# An antibody Fv against a DUF1858 domain

The starting design was an antibody Fv directed at a DUF1858 domain-containing protein from a Nitrospirota bacterium.

Target sequence: MLYNMPVPDGINADTKVSTLFREYPETIDYLLSLGLCECKDTIVMALKEVAKEKGMDLDKLLREVKSRVR

Starting design: VH: DVQLQQSGAELVRPGASVKLSCKASGYNFTVDPMHWVKQTPVHGLEWIGAIYPGSGRTAYSQKFKGKATKTADKSSSTAYMELRSLTSEDSAVYYCTILNLRIGGLDYWGQGTLVTVSS VL: DIVMTQSPKSMSMSVGERVTLSCKASENDVWGPSWYQQKPEQSPKLLIYGDSNRYTGVPDRFTGSGSATDFTLTLSSVQAEDLADYYCGQEGVLRATFGAGTKLELK

The two are predicted to dock like this:
């Protein structure tokens, strides 16, 4: 019998970069391409903070990140 | 079955350069970062740098900036590290190794390449 | 840069004794620390990742533990085959550092 696994809790504006690196490694190359460093100051940032710092539309950032998971 | 096959031992003169290779097989070369590690009896394991072959993105230990250059060839699944301006302090065993992004550990290691810099 | 301070530098033990190696990190990273075993003339092998998780094939006499920045590797009963150098490590995606290593010798 096949089962449908539930999708993990959603990626949202409050999701931390460290969570993405750990739980969704397929997002790492995209996140690094934004100019994020793997450093303490960056990995504690939430996606809403990344969008603000990089001057990005938050909804676009969320869409790009989510597309690499699914 | 994952394998990292490194190039053979090098005997080189001071001031020369050497280019080491690490060929990956049984593994998707673009998925996980490859790291390079130097080993000497005095210092043990020292991290040199890493490359993410999918994007070509690199990082280097501050000690090895200007000494080491890393590249990757996706079509041959081969990573390279060039060491320049060699001195006796560069004599070491050099490893390539893969960081498994799912667990955060270096779980596959090459067999090591001995570099001997002799006057 | 993360600094990994590892102790002791060397240790001599009899078969069956309990061994504890220590490692202190200057800061945490994305993953918990790892432990590596290197036998003479071999490449390092991953033993423990993320503080306390045994890698595939690692005997359960190896236990990783710790909190915050203080970490230990414990062998509950040392075997002759455990003669090796042991290194702790802290890894990021494009960053790594290692402790200076501990040589384990059997009497």
């Amino acid at each position: 019998m096949l089962y449908n696994m539930p999708v993990p809790d959603g990626i949202n504006a409050d999701t931390k970069v460290s969570t993405l690196f750990r739980e969704y490694p397929e997002t790492i190359d995209y996140l690094l391409s934004l100019g994020l460093c793997e450093c303490k100051d960056t990995i504690v940032m939430a996606l809403k903070e990344v969008a603000k710092e990089k001057g990005m539309d938050l909804d676009k950032l969320l869409r790009e990140v989510k597309s690499r998971v699914r | 079955d994952v394998q990292l096959q490194q190039s053979g031992a090098e005997l080189v003169r001071p001031g020369a350069s050497v280019k080491l290779s690490c060929k990956a097989s049984g593994y998707n070369f673009t998925v996980d970062p490859m790291h390079w590690v130097k080993q000497t009896p005095v210092h043990g394991l020292e991290w040199i740098g890493a490359i993410y072959p999918g994007s070509g993105r690199t990082a280097y230990s501050q000690k090895f900036k200007g000494k080491a250059t890393k590249t990757a060839d996706k079509s041959s699944s081969t990573a390279y590290m060039e060491l320049r301006s060699l001195t006796s302090e560069d004599s070491a065993v050099y490893y390539c190794t893969i960081l498994n992004l799912r667990i955060g550990g270096l779980d596959y290691w090459g067999q090591g390449t001995l570099v001997t810099v002799s006057s | 840069d993360i600094v990994m301070t590892q102790s002791p530098k060397s240790m001599s033990m009899s078969v069956g004794e309990r061994v504890t190696l220590s490692c202190k990190a200057s800061e945490n990273d994305v993953w918990g620390p790892s432990w590596y075993q290197q036998k003479p003339e071999q490449s390092p092998k991953l033993l423990i990742y993320g503080d306390s998780n045994r890698y595939t094939g690692v005997p359960d006499r190896f236990t990783g533990s710790g909190s915050a920045t203080d970490f230990t590797l414990t062998l509950s009963s040392v075997q002759a085959e455990d003669l090796a150098d042991y290194y702790c490590g802290q890894e990021g995606v494009l960053r790594a550092t290692f402790g200076a290593g501990t040589k384990l010798e059997l009497k």

The structures and binding effects described here, however plausible, were computed and not measured. Numbering runs sequentially along each chain. H: and L: mark the binder's heavy and light chains, and unprefixed residues belong to the target.

The heavy chain lay along a helical surface. In CDR-H2, H:Tyr52 packed against Asp29, H:Ser55 hydrogen-bonded to it, and H:Arg57 reached Leu32 and Ser33. In CDR-H3, H:Leu101 covered Pro25 and Ile28, while H:Arg102 formed a salt bridge with Glu26. In CDR-L1, L:Val30 touched Phe21 and Ile43. In CDR-L3, L:Val93, L:Leu94 and L:Arg95 all hydrogen-bonded to the loop residue Glu38.

Each round tested substitutions on the parent sequence, the best design up to that point.

## Round 1

The binding call for H:Y52F/H:R57T/L:V30I was a predicted gain, and this variant became the parent sequence.

Without the hydroxyl, H:Phe52 kept Asp29 and added Ile28, a suitable partner for a nonpolar ring. The shorter H:Thr57 gave up arginine's hydrogen bond to the Leu32 backbone. L:Ile30 kept Phe21 but lost Ile43 and a backbone hydrogen bond to Arg22. Elsewhere, H:Ser55 gained a backbone hydrogen bond to Asp29, and L:Val93 reached Leu32. Better seating on the helix may have outweighed the losses, though no substitution was tested alone.

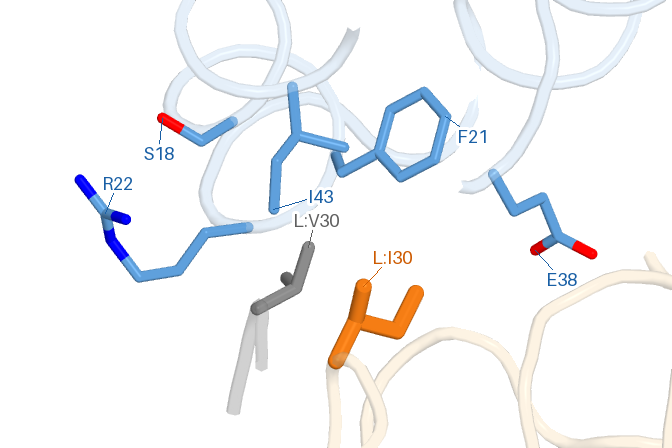
L:V30I near Phe21, Arg22 and Ile43, with the old side chain gray, the new one orange and target residues blue. Each close-up shows one of several predicted models, with close polar atoms joined by dashes; the description keeps to bonds found in a majority of the models.

## Round 2

H:S55W/H:R102N/L:G92A: predicted binding deteriorated sharply versus the parent sequence, which was kept.

The variant could not be placed reliably on the target. H:Ser55 had made two hydrogen bonds to Asp29, and a bulky tryptophan would be a poor stand-in for its small hydroxyl. H:Arg102 and L:Gly92 had only grazed Pro25 and Glu38, respectively, making position 55 the likeliest suspect.

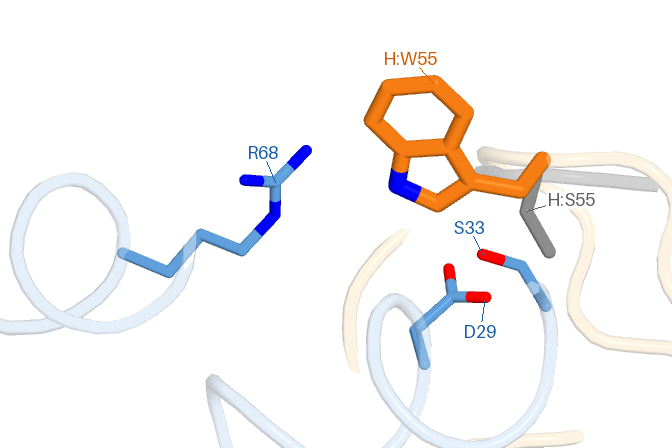
H:S55W laid onto the parent's pose, beside Asp29, Ser33 and Arg68.

## Round 3

Against the parent sequence, the H:R102L/L:L94F/L:R95I variant lost heavily on predicted affinity and was dropped.

No dependable binding mode emerged. L:Leu94 had packed on Leu32 while its backbone bonded to Glu38, and a rigid ring may not have fitted there. Isoleucine could not reproduce arginine's side-chain hydrogen bonding at L:95, also beside Glu38. H:Arg102 had little contact to lose.

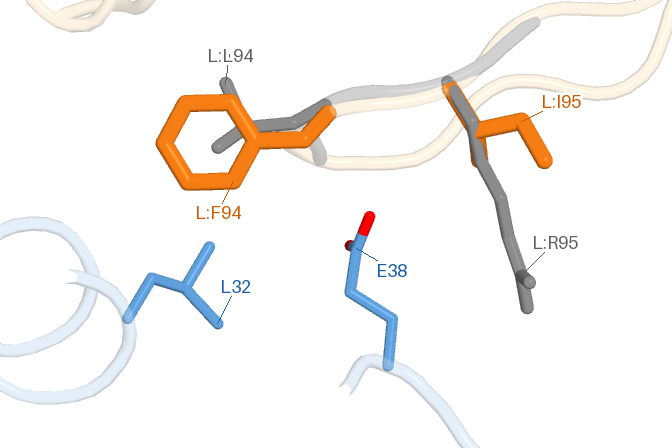
L:L94F/L:R95I laid onto the parent's pose, near Leu32 and Glu38.

## Round 4

When H:V31S/L:W31Y/L:G92K was modeled, the complex was stabilized, and all three substitutions were carried forward.

Where glycine had barely reached, L:Lys92 packed on Glu38 and hydrogen-bonded to its backbone, while L:Arg95 lost its own bond to that backbone. A long, positive side chain beside an acidic residue plausibly helped. L:Tyr31 brushed Ile28, whereas tryptophan had made no steady contact, and H:31 remained off the interface.

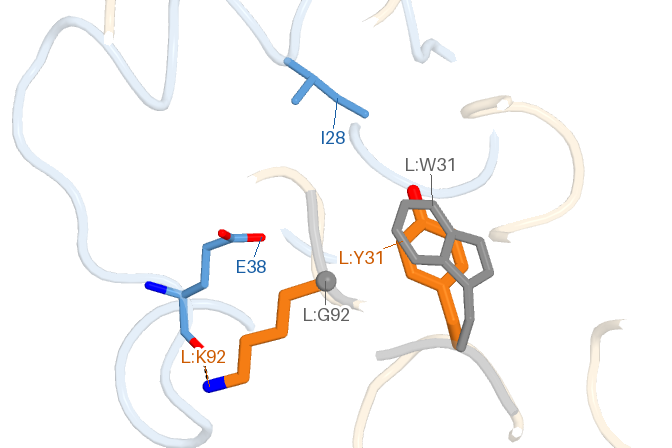
L:G92K/L:W31Y with Ile28 and Glu38.

## Round 5

The binding call for H:F52R/L:K92G/L:V93I was a large predicted loss, so the parent sequence stood.

The pose became uncertain. Arginine brought charge to a site that had packed on Ile28, and glycine removed the lysine side chain from Glu38. L:Val93 had sat among Phe21, Ile28, Leu32 and Glu38, where even one extra carbon may have been too much.

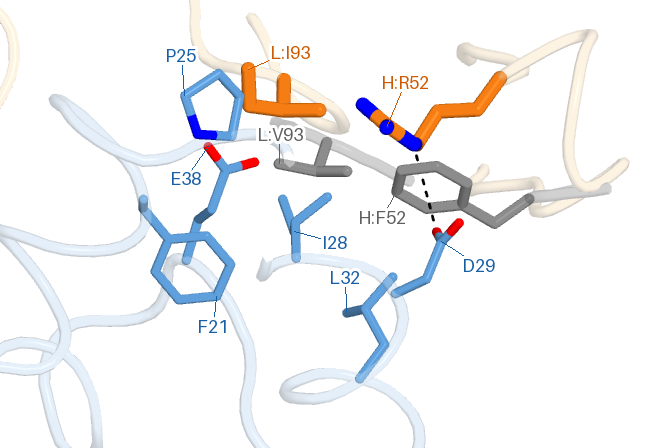
L:V93I/H:F52R with Phe21, Ile28, Asp29, Leu32 and Glu38.

## Round 6

H:F52W/L:K92N/L:L94H: modeled binding fell far below that of the parent sequence, and the variant was discarded.

No convincing complex formed. Tryptophan was aromatic but perhaps too broad for the site over Ile28 and Asp29. Asparagine lacked lysine's reach and charge near Glu38, and histidine offered Leu32 a polar ring in place of leucine.

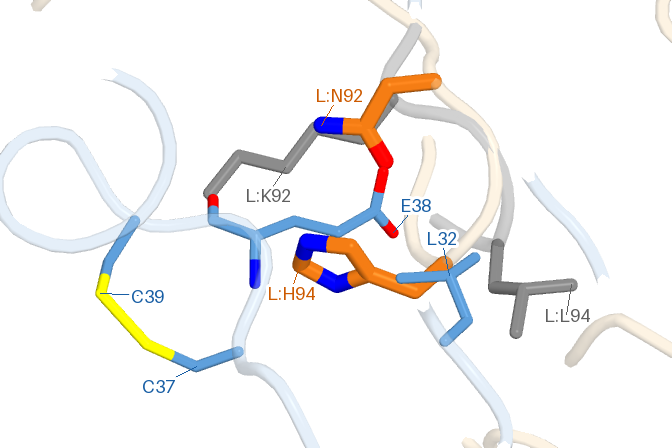
L:L94H/L:K92N laid onto the parent's pose, near Leu32, Glu38 and Cys39.

## Round 7

Against the parent sequence, the H:F52L/H:T57Q/L:Y31F variant had much weaker predicted affinity and was set aside.

The binder shifted. L:Phe31 now packed on Glu38, Cys39, Lys40 and Ile43, and neighboring CDR-L1 residues gained contacts. H:Leu52 kept only Ile28, leaving Asp29 to H:Gln57. H:Ser55 lost its backbone bond to Asp29, and H:Leu101 left Pro25 and Ile28. The new contacts apparently could not make up for a looser hold on the helix.

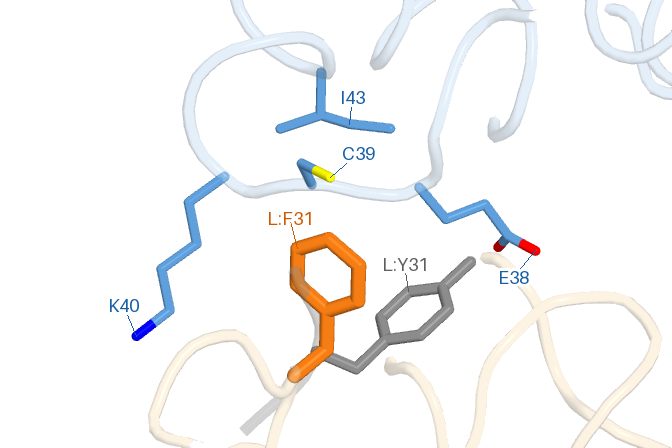
L:Y31F with Glu38, Cys39, Lys40 and Ile43, the old binder laid onto the new pose.

## Round 8

When H:S55P/H:T57S/L:L94M was modeled, the complex was strongly destabilized, leaving the parent sequence unchanged.

H:Pro55 packed on Asp29 and Leu32, but proline has neither a hydroxyl nor a backbone NH, and both hydrogen bonds to Asp29 disappeared. H:Ser57 remained marginal. L:Met94 kept Leu32 but lost the backbone bond to Glu38, and L:Val93 slipped off Leu32. Extra packing by H:Phe52 and L:Tyr31 seemingly did not compensate.

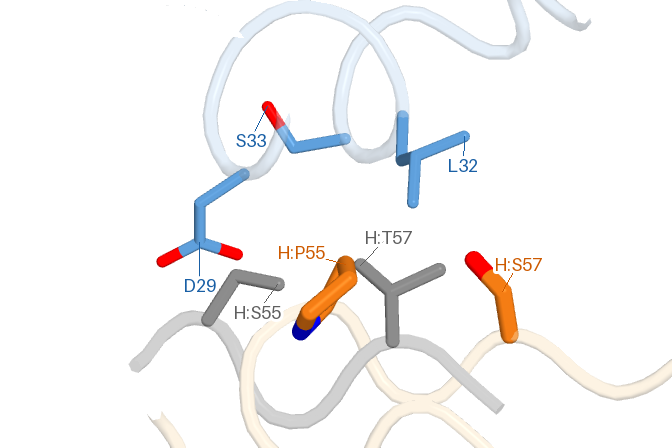
H:S55P/H:T57S with Asp29, Leu32 and Ser33.

## Round 9

The binding call for H:F52N/L:V93H/L:L94R was a steep predicted loss, and none of these substitutions was kept.

The model settled on no trustworthy pose. Three nonpolar side chains that together had covered Phe21, Ile28 and Leu32 became polar or charged. Burying such groups against a hydrophobic patch costs them their water, a likely reason for the result.

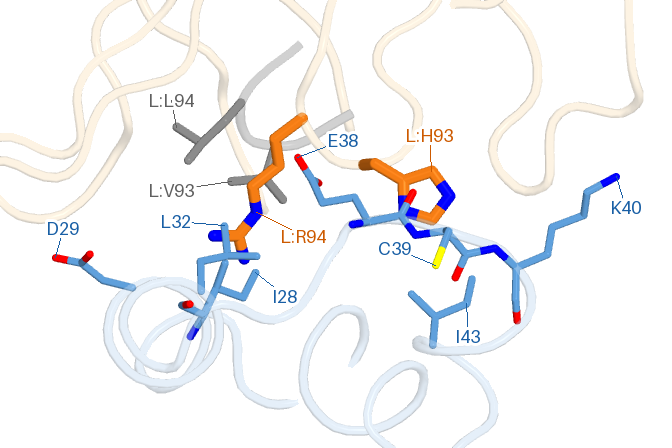
L:L94R/L:V93H laid onto the parent's pose, near Ile28, Leu32 and Glu38.

## Round 10

H:T58N/H:L99F/L:P33L: predicted binding improved over the parent sequence, and the variant replaced it.

None of these positions touched the target steadily, before or after, so their own contacts did not explain the result. In CDR-L1, however, L:Asn28 gained a hydrogen bond to Lys40, and L:Asp29 packed on Lys40 and bonded to its backbone. The substitutions may have repositioned the loops, for example by freeing the backbone that proline had constrained.

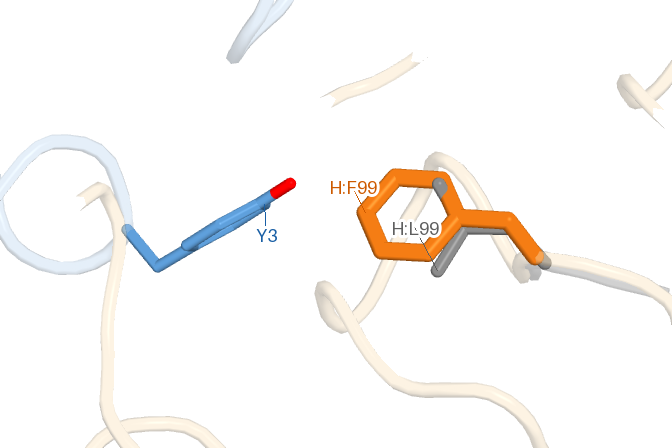
H:L99F with the target's Tyr3.

## Round 11

Against the parent sequence, the H:F99M/H:I103P/H:G104E variant lost badly on computed affinity and went no further.

The binder had no clear placement, although none of the replaced CDR-H3 residues had held the target directly. Introducing a proline and removing a glycine both restrict a backbone, and may have distorted the loop presenting H:Leu101.

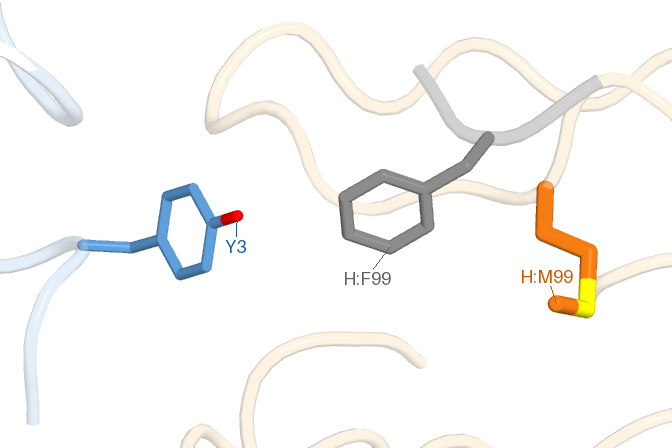
H:F99M laid onto the parent's pose, with the target's Tyr3.

## Round 12

When H:G54Y/H:L101V/L:Y31F was modeled, the complex was greatly destabilized, so the parent sequence was retained.

In this parent, L:Tyr31 packed on Phe21 and Glu38 and hydrogen-bonded to Glu38. Lacking the hydroxyl, L:Phe31 moved to the same residues as in round 7, again with a shifted pose. H:Val101 touched Arg22 instead of Pro25 and Ile28, and H:Tyr54 found no lasting partner. The H:Ser55 backbone bond to Asp29 and the L:Asn28 bond to Lys40 were lost. The repeated shift suggested that tyrosine helped set the binder's position, although both variants also changed the heavy chain.

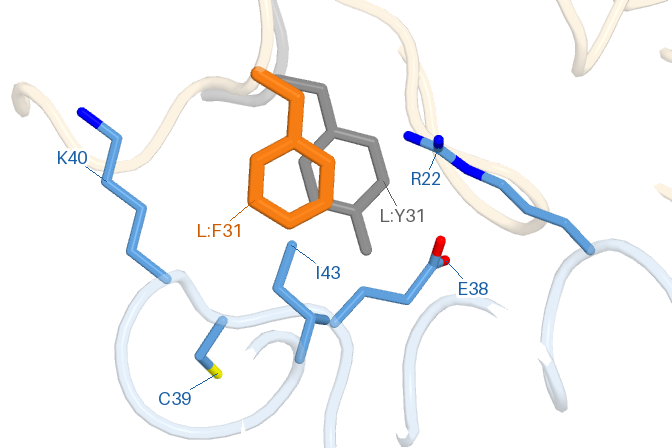
L:Y31F with Glu38, Cys39, Lys40 and Ile43, the old binder laid onto the new pose.

## Round 13

The binding call for H:F52S/H:G104V/L:Y31N was a major predicted loss, and the parent sequence stayed.

No reliable pose was found. Small polar residues replaced two rings, one over Ile28 and Asp29 and the other against Phe21 and Glu38, probably leaving gaps. Valine may also have strained CDR-H3 at the former glycine.

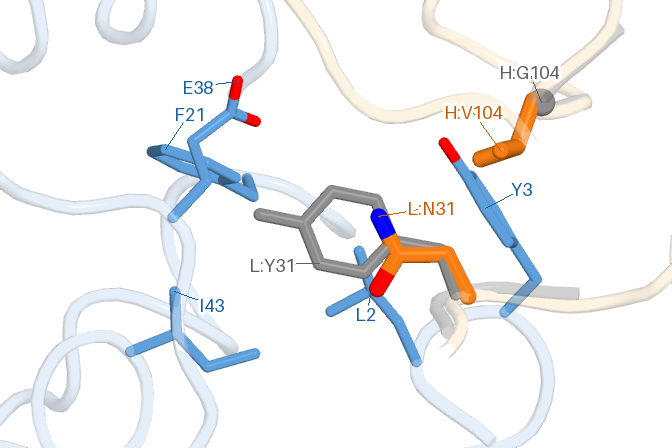
L:Y31N/H:G104V laid onto the parent's pose, with Tyr3, Phe21, Glu38 and Ile43.

## Round 14

H:F52L/H:T57E/L:I30L: predicted binding worsened greatly versus the parent sequence, and the variant was rejected.

Its placement was uncertain. Leucine lacked the flat ring that had spanned Ile28 and Asp29, and glutamate put a negative charge near Asp29, inviting repulsion. L:Ile30 no longer had a steady contact to lose.

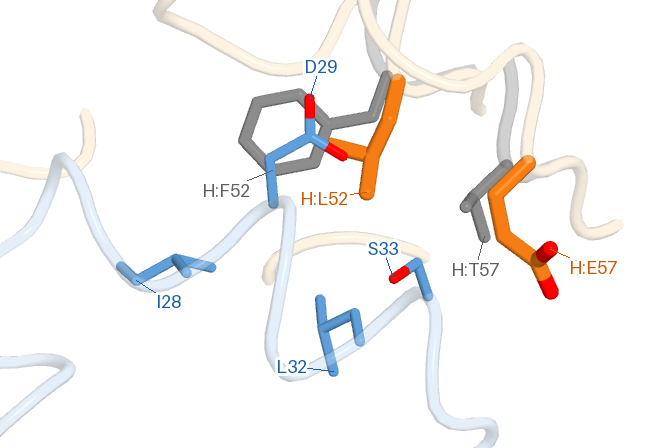
H:F52L/H:T57E laid onto the parent's pose, near Ile28, Asp29, Leu32 and Ser33.

## Round 15

Against the parent sequence, the H:G54I/L:D51S/L:L94Q variant fell far behind on predicted affinity and was not adopted.

The model gave no credible arrangement. Glutamine offered a polar amide where L:Leu94 had packed on Leu32. Isoleucine may have disturbed the CDR-H2 turn at H:Gly54, which had lightly touched Asp29. L:Asp51 had been off the interface.

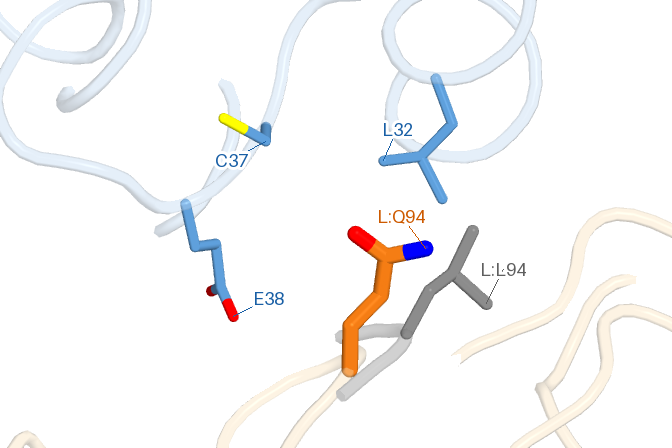
L:L94Q with Leu32, Cys37 and Glu38.

## What the predictions favored

The best design came from round 10 and combined the substitutions of rounds 1, 4 and 10. Its predicted binding was far better than the starting design's, and its interface was modeled with confidence.

Final design: VH: DVQLQQSGAELVRPGASVKLSCKASGYNFTSDPMHWVKQTPVHGLEWIGAIFPGSGTNAYSQKFKGKATKTADKSSSTAYMELRSLTSEDSAVYYCTIFNLRIGGLDYWGQGTLVTVSS VL: DIVMTQSPKSMSMSVGERVTLSCKASENDIYGLSWYQQKPEQSPKLLIYGDSNRYTGVPDRFTGSGSATDFTLTLSSVQAEDLADYYCGQEKVLRATFGAGTKLELK

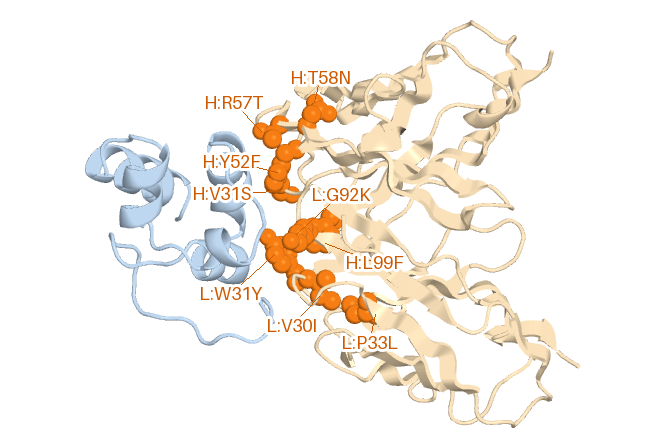
The whole final complex, with the target pale blue, the binder pale orange and side chains that differ from the start as orange spheres.

Because substitutions always came in groups, the preferences at single positions remained inferences.

Over Phe21, Pro25, Ile28 and Leu32, the predictions favored closely fitted nonpolar side chains: H:Phe52, H:Leu101, L:Val93 and L:Leu94. Every variant that replaced one of them fared much worse, even when the change was conservative.

Around that patch, they favored specific polar partners. The target's Asp29 was served by the small hydrogen-bonding H:Ser55. Glu38 was held by the long, basic L:Lys92, the hydroxyl-bearing ring of L:Tyr31, and the backbones of L:Val93 and L:Leu94. Lys40 was met by L:Asn28 and L:Asp29.

The predictions argued against polar groups on the hydrophobic patch, bulk or proline at H:55, loss of the L:Tyr31 hydroxyl, and replacement of H:Gly54 or H:Gly104, whose flexibility may have let the loops fit the target.